The binder covers a strongly acidic surface on one face of the target, a DUF4406 domain-containing protein from Actinomyces. Helix residues Glu92, Asp103, Glu106 and Glu107 supply much of the charge. Between them lie less polar patches: Trp78 and Trp104 on helices, Met99 on a strand, and the Gly95-Leu96-Pro97 loop.

Target sequence: MRLYIAGPITGTDDFQAAFSNAAKDLREAGYDVRNPAAISPDAAMEKRRPRDTSWQMWMRVTTAMLATCDGVALLPGWRASRGAMVEADWAEAIGLPVMEIDDWLEERRYA

The starting binder is a nanobody, numbered here sequentially along the chain, not by an antibody scheme. CDR1 meets the target around Glu92 to Val98. CDR2 spans the Gly95-Pro97 loop and reaches Glu107 through Arg58. CDR3 places Leu98 on Met99, and Arg99 beside Trp78, Asp89 and Glu92.

Starting design: EVQLVESGGGVVQPGGSLRLSCVASRISYVFHSMAWYRQTPGNQRDWLATITNGTPDRYADSVKGRFTVSRDNAKNTVYLQMNSLRPEDTALYYCRDLRRKYWGQGTLVTVSS

This is the structural model for those sequences.
């Protein structure tokens, strides 16, 4: 099962560490993980359309990554993140499971 | 604000069956990722099963093959079908909305001779 990590980036100190730590925990529990915070800015810029804002560029790139996943793992504070809210709604619309990191880890304790 | 209400608990003999229901208090509420848990006195709630619209259900090893989750979107209801019940299945059973973090009040299942 491949999980996409969703959570706050804008206005969050050390957001890359929060995403990396979550990815590590999920991988140790046996999940395959896609971490959007690990996407290279140069790789994202290669796909930027001429009129995209930075927000639009990142949402295009991260949504493409999300589309390859089987579920969404939500970081603490995700409710304050516009991107995480959009990603959670998108995933629900196509029938993917959406739940917090700790809930994903808990399932592995019992299965 | 939404409330989840579990029902269908009761007393049943070993080897028996029960079907639990979880209903949201608002007609416009749409379930997505929903889970069932159970709790015995003095212990934490144990995860049992997760159901998501459009993805295969997941089960704890302790109930796999005996319990089945299902949903009826028209009735805004999630079910837990419990078969081959054992005394160790005696617990309070809870449903939860995993994205919105709502809990129900619980419904008691007692498996006894």
């Amino acid at each position: 099962m491949r999980l996409y990590i969703a959570g706050p980036i804008t206005g969050t100190d050390d957001f890359q560490a929060a995403f990396s730590n979550a990815a590590k925990d999920l991988r140790e529990a046996g999940y395959d993980v896609r971490n959007p915070a690990a996407i290279s800015p140069d790789a994202a810029m290669e796909k930027r359309r001429p009129r995209d804002t930075s927000w639009q560029m990142w949402m295009r790139v991260t949504t493409a990554m999300l589309a390859t996943c089987d579920g969404v793992a939500l970081l603490p504070g995700w409710r304050a993140s516009r991107g995480a809210m959009v990603e959670a709604d998108w995933a629900e619309a196509i029938g993917l499971p959406v739940m917090e990191i700790d809930d994903w880890l808990e399932e592995r304790r019992y299965a | 604000e939404v409330q989840l209400v579990e029902s269908g608990g009761g007393v049943v003999q070993p080897g028996g069956s029960l079907r639990l229901s979880c209903v949201a208090s608002r007609i416009s509420y749409v379930f997505h990722s929903m889970a069932w848990y159970r709790q015995t006195p003095g212990n934490q709630r144990d995860w049992l099963a997760t159901i998501t619209n459009g993805t295969p259900d997941r089960y704890a090893d302790s109930v796999k093959g005996r319990f089945t989750v299902s949903r009826d979107n028209a009735k805004n209801t999630v079910y837990l079908q419990m078969n081959s019940l054992r005394p160790e299945d005696t617990a309070l059973y809870y449903c939860r909305d995993l994205r919105r973090k709502y809990w129900g009040q619980g419904t008691l299942v007692t498996v006894s001779s």

Structures and effects on binding alike were computed, the latter from a structure prediction model's scoring of the interface; nothing was measured.

### Variant 1: H32T and L98F

Two substitutions, H32T in CDR1 and L98F in CDR3, were made together, and the variant came out far behind the starting design in the prediction. The incumbent was kept. His32 had rested on Glu92 and Gly95 and hydrogen-bonded to the backbone of Leu96; Thr32 kept only Glu92. Phe98 still covered Met99 and added Asp103. Because the changes came as a pair, the loss cannot be assigned to either.

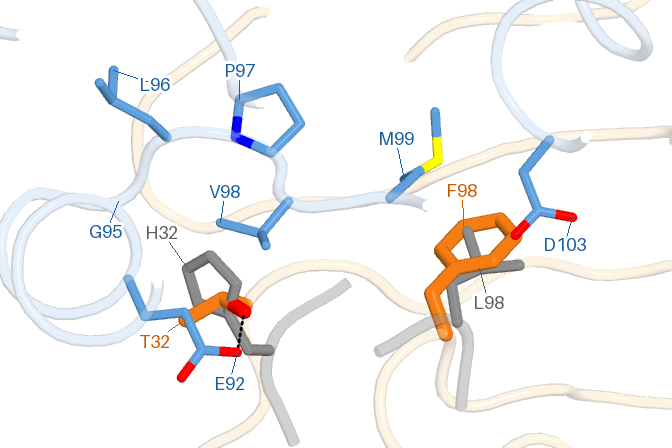
Close-up of H32T and L98F near target residues Glu92, Leu96, Met99 and Asp103, with the old side chains in gray, the new ones in orange and the target's residues in blue. Dashes in these pictures mark polar contacts in a single prediction; a bond that most other predictions lack is treated as absent in the text.

### Variant 2: R99L

The substitution R99L in CDR3 left the variant level with the incumbent in silico, and it was not carried forward. Arg99 had formed salt bridges with Asp89 and Glu92 and lain against Trp78. Leu99 gave up the salt bridges but kept the Trp78 contact, and the backbone at 99 still hydrogen-bonded to Arg79. Leucine's nonpolar contact with the tryptophan may have offset the lost charge pairing.

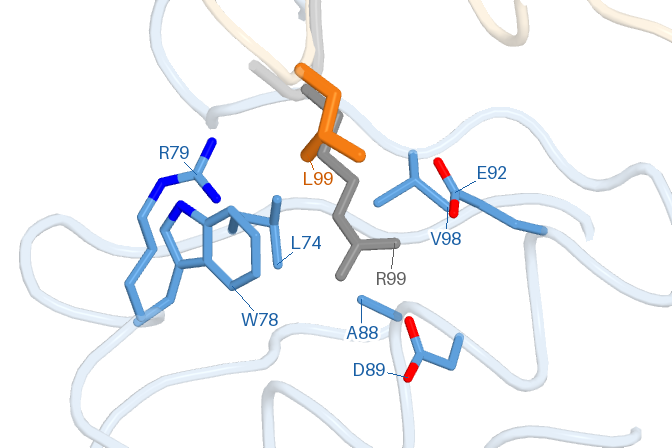
Close-up of R99L with target residues Trp78, Arg79, Asp89 and Glu92.

### Variant 3: R58F

With R58F, at the end of CDR2, the variant underperformed the incumbent in silico, so Arg58 stayed. Arginine had paired with Glu107 and packed against Trp104. Phe58 touched Met1 and Tyr110 instead, and the binder settled in a shifted position in which His32 lost its bond to Leu96 and Asp46 its bond to Tyr110. A likely reason is that an uncharged ring cannot replace the salt bridge to Glu107.

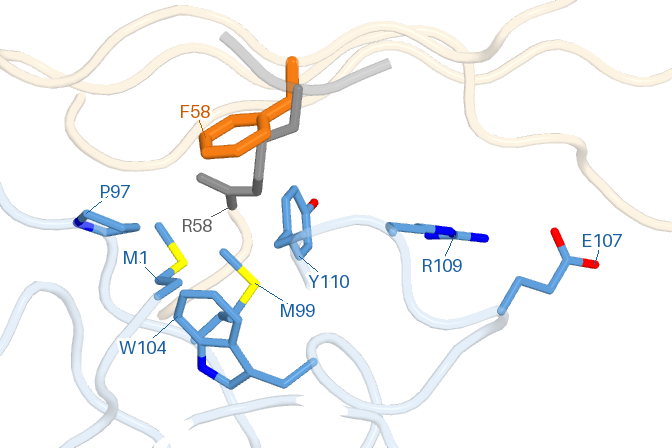
Close-up of R58F with target residues Met1, Trp104, Glu107 and Tyr110.

### Variant 4: S33Y

S33Y put a large aromatic side chain in CDR1, and the variant came out far behind in the prediction; the incumbent stood. Ser33 had hydrogen-bonded to the backbone of Val98. The model could not place Tyr33 dependably, so its contacts cannot be read. Tyrosine's bulk, where a very small side chain had sat, is a plausible cause.

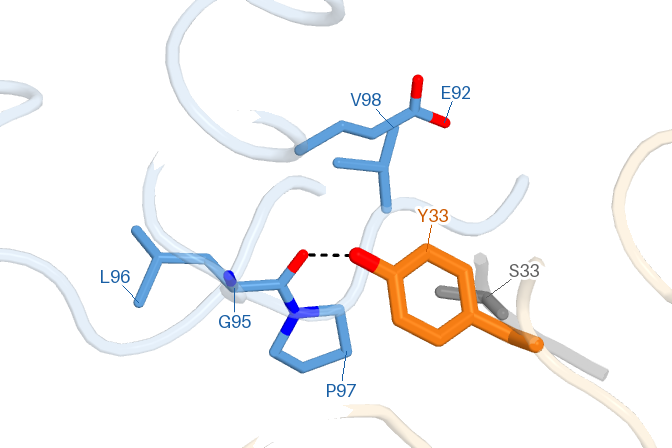
Close-up of S33Y with target residues Glu92, Leu96, Pro97 and Val98.

### Variant 5: P56Q

The CDR2 substitution P56Q came out ahead in the prediction and became the new incumbent. Pro56 had made no steady contact with the target, and Gln56 only grazed Leu96 and Pro97. Meanwhile His32 lost its contacts with Gly95 and Leu96, and Thr55 its hydrogen bond to the backbone of Gly95. The contacts therefore do not explain the gain.

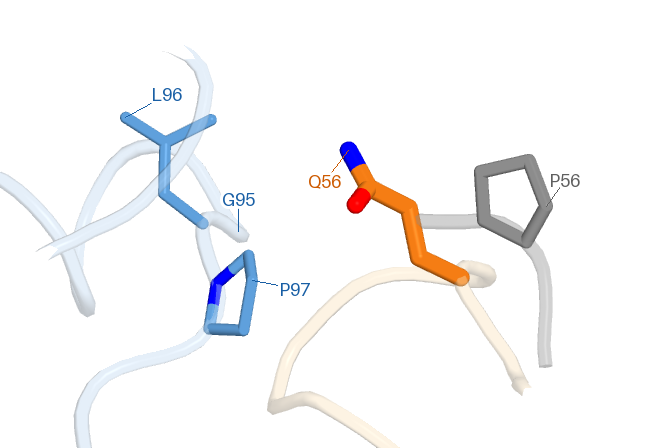
Close-up of P56Q with target residues Gly95, Leu96 and Pro97.

### Variant 6: G54S

G54S, also in CDR2, underperformed the incumbent in silico, and glycine was retained. Gly54 had lightly brushed Gly95. The serine side chain packed against that residue and hydrogen-bonded to its backbone, a local improvement on paper. Elsewhere, Ser33 lost its bond to the backbone of Val98. That loss may have outweighed the gain, though the contacts do not settle it.

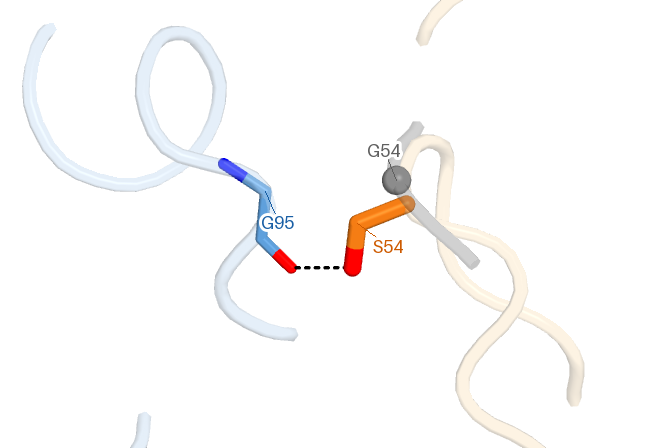
Close-up of G54S with target residue Gly95.

### Variant 7: N53F and L98I

N53F in CDR2 was combined with L98I in CDR3, and this variant fell far behind the incumbent in the prediction. Neither substitution was kept. Asn53 had no steady target contact, whereas Leu98 covered Met99. The model placed neither new side chain with confidence, so the contacts give no reason, and the pair leaves the responsible change open.

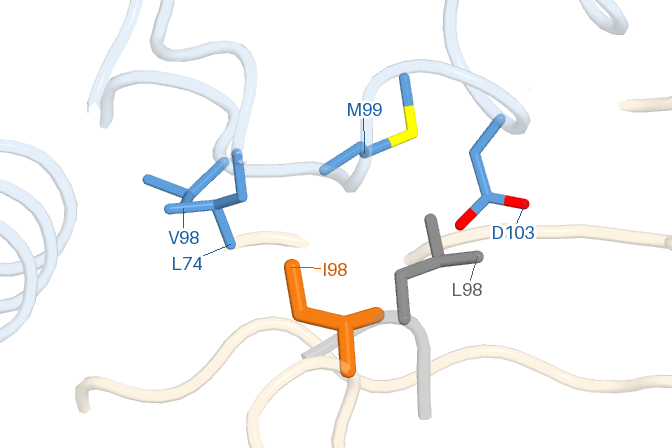
Close-up of L98I with target residues Leu74, Val98, Met99 and Asp103.

### Variant 8: Y59H and R99Y

Y59H, at the edge of CDR2, accompanied R99Y in CDR3; the variant underperformed by a wide margin in silico, and the incumbent remained. Position 59 grazed Ala111 before and after. Tyr99 kept the Trp78 contact and added Val98, but lost the salt bridges to Asp89 and Glu92. Lys101 gained one to Asp103, while Ser33 lost its bond to Val98. Missing charge alone is a weak explanation, since R99L had also removed it and drawn level with an earlier incumbent.

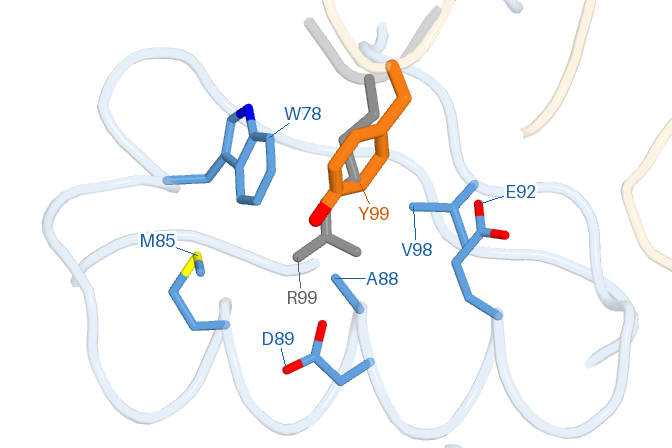
Close-up of R99Y with target residues Trp78, Asp89, Glu92 and Val98.

### Variant 9: R58L

R58L returned to the end of CDR2, and the variant came out far behind in the prediction. Arg58 was retained, with its salt bridge to Glu107 and its packing against Trp104. Leu58 had no dependable modelled position. Like phenylalanine, leucine carries no charge to answer Glu107, which probably contributed.

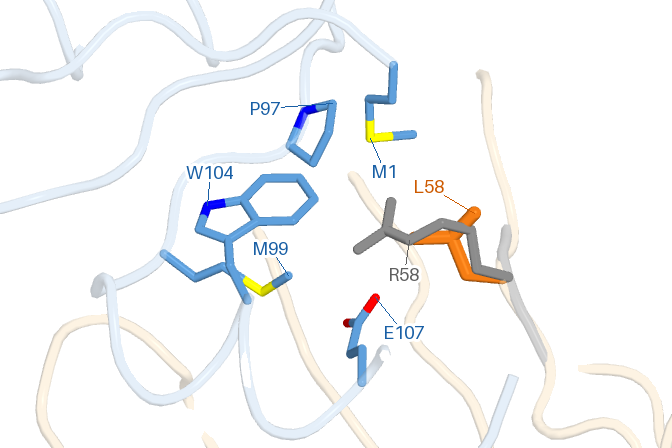
Close-up of R58L, with the variant laid onto the earlier design's pose, beside target residues Met1, Trp104 and Glu107.

### Variant 10: R58Q

R58Q tested a polar but neutral side chain at the same place, and the variant was again far behind the incumbent in silico. The change was dropped. Gln58 made only slight contact with Met1 and Glu107, and the packing on Trp104 disappeared. Polarity without a positive charge appears insufficient here.

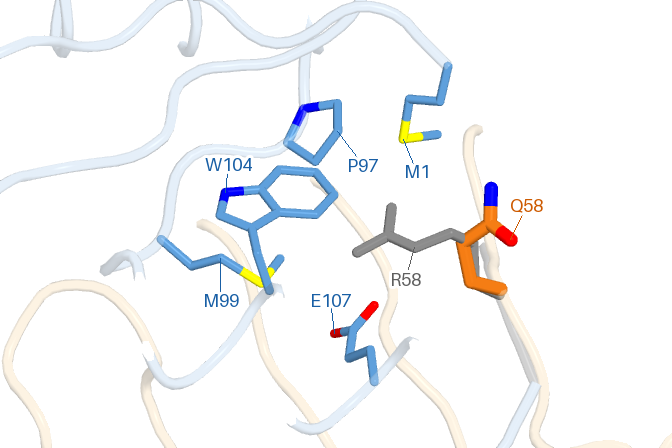
Close-up of R58Q with target residues Met1, Trp104 and Glu107.

### Variant 11: S33M and R58I

S33M in CDR1 and R58I in CDR2 were introduced together, and the variant underperformed heavily in silico, leaving the incumbent in place. Ser33's bond to the Val98 backbone and Arg58's salt bridge to Glu107 were both at stake, and neither replacement was confidently placed. Removing the positive charge at 58 is a probable contributor, but the share due to Met33 is unknown.

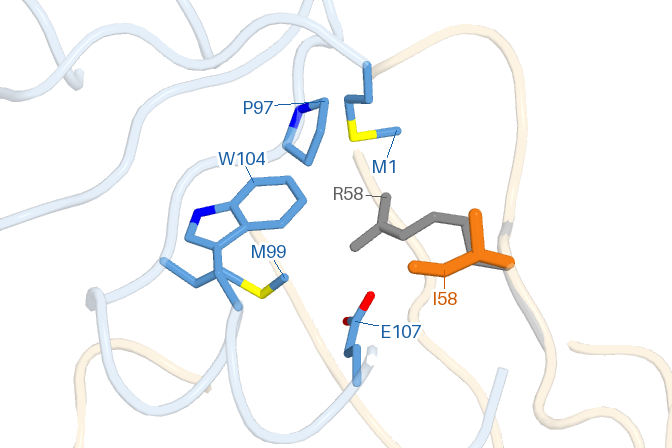
Close-up of R58I, with the variant laid onto the earlier design's pose, beside target residues Met1, Trp104 and Glu107.

### Variant 12: L98I

Made alone this time, L98I came out behind the incumbent in the prediction, and Leu98 stayed. Ile98 still lay against Met99, but Lys101 lost its packing on Glu100. The two side chains are equally greasy, so isoleucine's different, branched shape may be what fits less well. The shortfall was smaller than when N53F accompanied it.

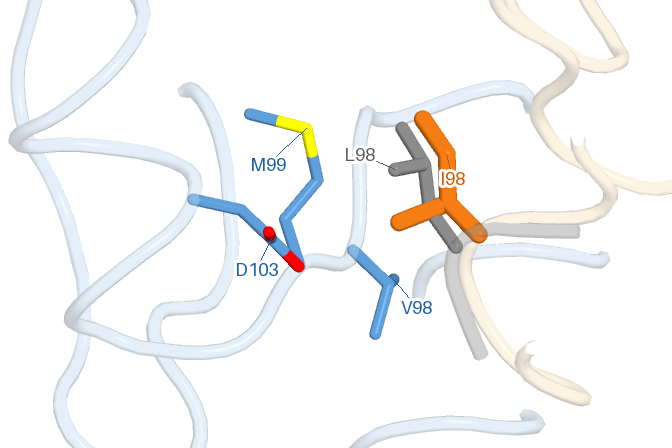
Close-up of L98I with target residues Val98, Met99 and Asp103.

### Variant 13: R99H

R99H in CDR3 came out far behind in the prediction and was not adopted. His99 hydrogen-bonded to Glu92, and the backbone at 99 kept its bond to Arg79. The salt bridges to Asp89 and Glu92 were gone, however, and so was the packing on Trp78. Leu99 had preserved that last contact, so its loss may be what hurt.

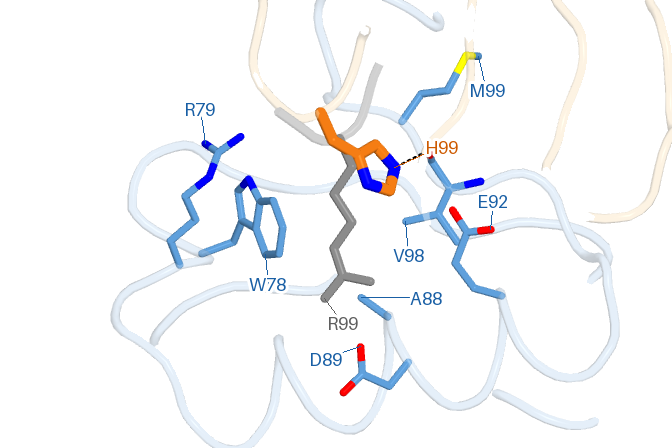
Close-up of R99H with target residues Trp78, Arg79, Asp89 and Glu92.

### Variant 14: L98K and R99L

L98K and R99L changed neighboring CDR3 positions, and the variant outperformed the incumbent in silico. Both were carried forward. Lys98 kept Met99, reached Asp103 and formed salt bridges with Glu106 and Glu107; Leu99 stayed on Trp78. Ser33 lost its bond to Val98, and Arg96 its salt bridge to Asp103. The new positive charge among acidic residues is the likelier source of the gain, as R99L alone had earlier been neutral, but L98K was never tested by itself.

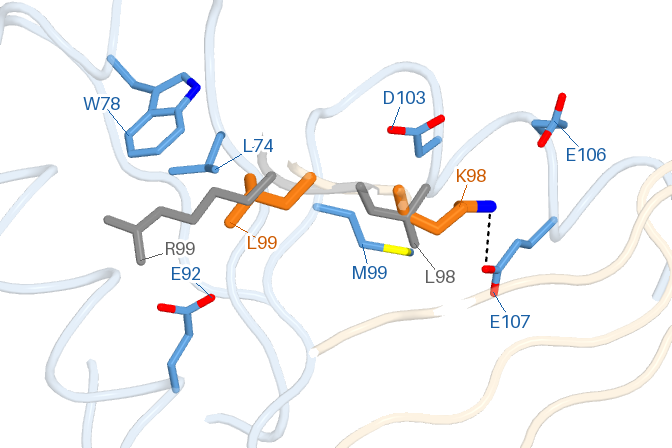
Close-up of L98K and R99L with target residues Trp78, Met99, Asp103, Glu106 and Glu107.

### Variant 15: S33T

S33T in CDR1 came out ahead in the prediction and became the incumbent. Ser33 had touched only Met99. Thr33 covered both Pro97 and Met99 and hydrogen-bonded to the backbone of Val98. Nearby, Thr52 and Gly54 gained hydrogen bonds to Gly95, and Thr55 met Leu96. Threonine's extra methyl group probably adds nonpolar contact while its hydroxyl group can still bond.

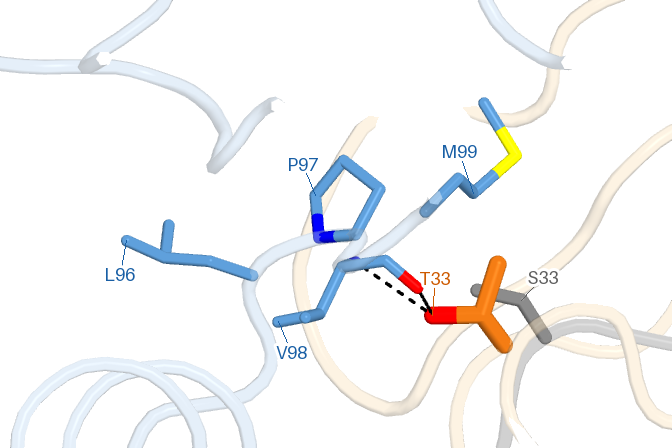
Close-up of S33T with target residues Leu96, Pro97, Val98 and Met99.

### Variant 16: R100Y

With R100Y in CDR3, the variant underperformed the incumbent in silico, and arginine was kept. Arg100 had formed a salt bridge with Glu92; Tyr100 lay against Arg79 instead. Lys98 exchanged its salt bridge with Glu107 for one with Asp103, and Thr33 lost Met99. Losing the positive charge opposite Glu92 is the simplest explanation.

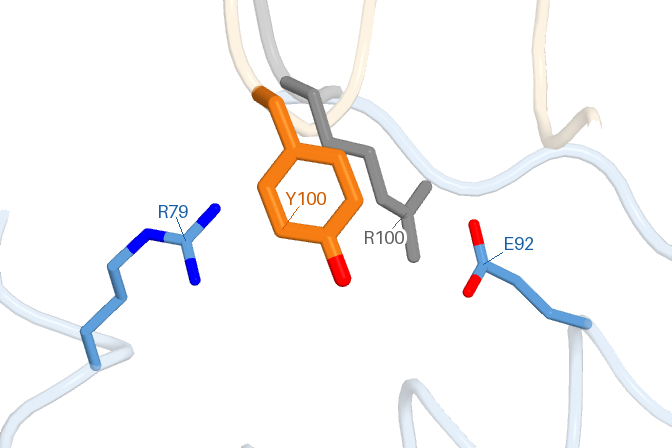
Close-up of R100Y with target residues Arg79 and Glu92.

### Variant 17: T50S and R58I

T50S and R58I, both in CDR2, were combined, and the variant came out far behind in the prediction. The incumbent stood. Ser50 preserved the hydrogen bond to Glu107, but Ile58 only skimmed that residue and lost Met1 and Trp104. Contacts from Thr33, Gly54 and Thr55 to the Gly95-Pro97 loop also disappeared. The lost arginine charge is the probable cause, though the pairing leaves some doubt.

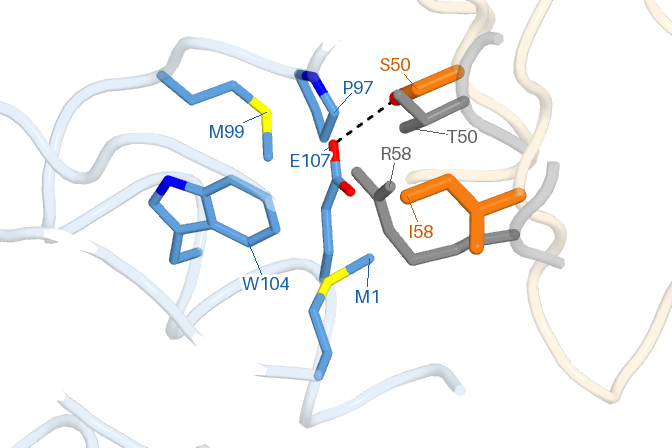
Close-up of T50S and R58I with target residues Met1, Trp104 and Glu107.

### Variant 18: H32R

H32R in CDR1 underperformed the incumbent in silico, and His32 remained. Histidine had packed against Glu92. Arg32 made only marginal contact there and no salt bridge, while Phe31 moved onto Glu92 and Ala93. Thr52 lost its bond to Gly95, and Thr55 its contact with Leu96. Added charge that goes unpaired may offer little in return for that disturbance.

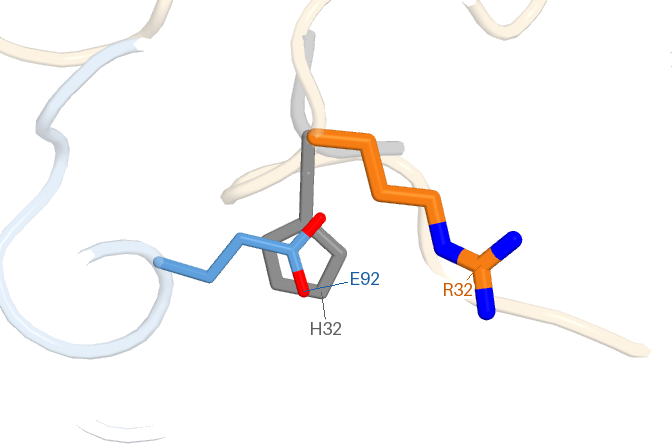
Close-up of H32R with target residue Glu92.

### Variant 19: H32Y

H32Y finished level with the incumbent in the prediction, so histidine was kept. Tyr32 packed against Glu92 just as His32 had, and no other contact changed. Both are flat, aromatic side chains, which may explain why they were interchangeable.

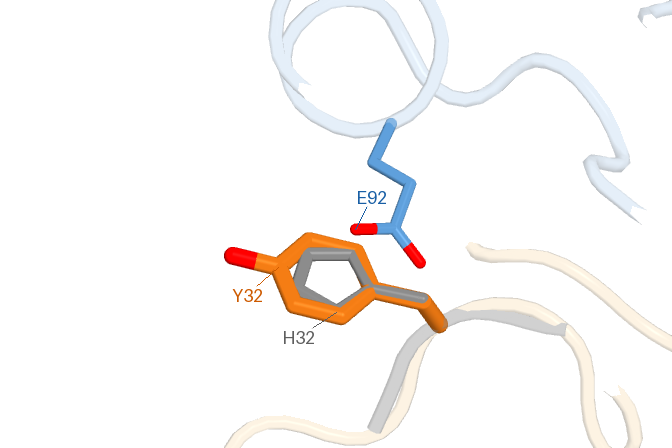
Close-up of H32Y with target residue Glu92.

### Final design

The best design overall was the S33T variant, which also carries P56Q, L98K and R99L. It was predicted to be far better than the starting design, with a confidently modelled interface.

Final design: EVQLVESGGGVVQPGGSLRLSCVASRISYVFHTMAWYRQTPGNQRDWLATITNGTQDRYADSVKGRFTVSRDNAKNTVYLQMNSLRPEDTALYYCRDKLRKYWGQGTLVTVSS

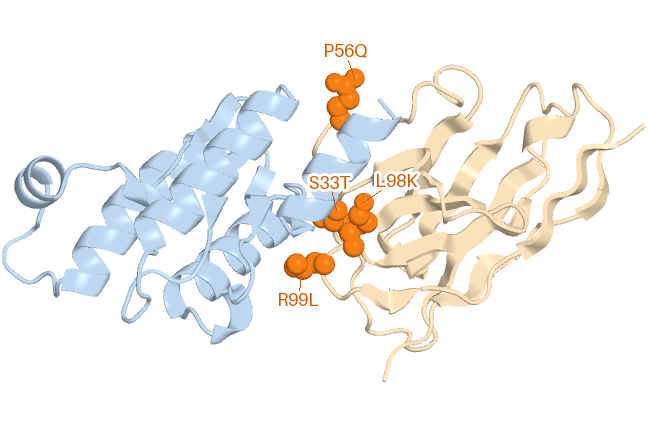
The whole final complex, with the target in pale blue, the binder in pale orange and the side chains that differ from the start as orange spheres.

### What this surface favors

The predictions favor positive charge where the binder meets the target's acidic helices. Position 58 is the clearest case: arginine, facing Glu107 and Trp104, beat phenylalanine, leucine and glutamine, and both pairs containing isoleucine also fell behind. Arginine at 100, opposite Glu92, was favored over tyrosine. Lysine at 98 suits Glu106 and Glu107, though its benefit was seen only alongside R99L. Charge must find a partner, however: arginine at 32 did not, and histidine or tyrosine served better.

Position 99 favors a side chain that rests on Trp78. Leucine did this without loss, histidine did not, and tyrosine's poor showing is clouded by Y59H. Position 33, against Pro97 to Met99, wants something small that can hydrogen-bond: threonine was preferred to serine, tyrosine fared badly, and methionine failed only in a pair. Glycine is favored over serine at 54, and glutamine over proline at 56, for reasons the contacts leave unclear.

The main things to avoid are neutral replacements at 58, bulk at 33, and isoleucine in place of leucine at 98.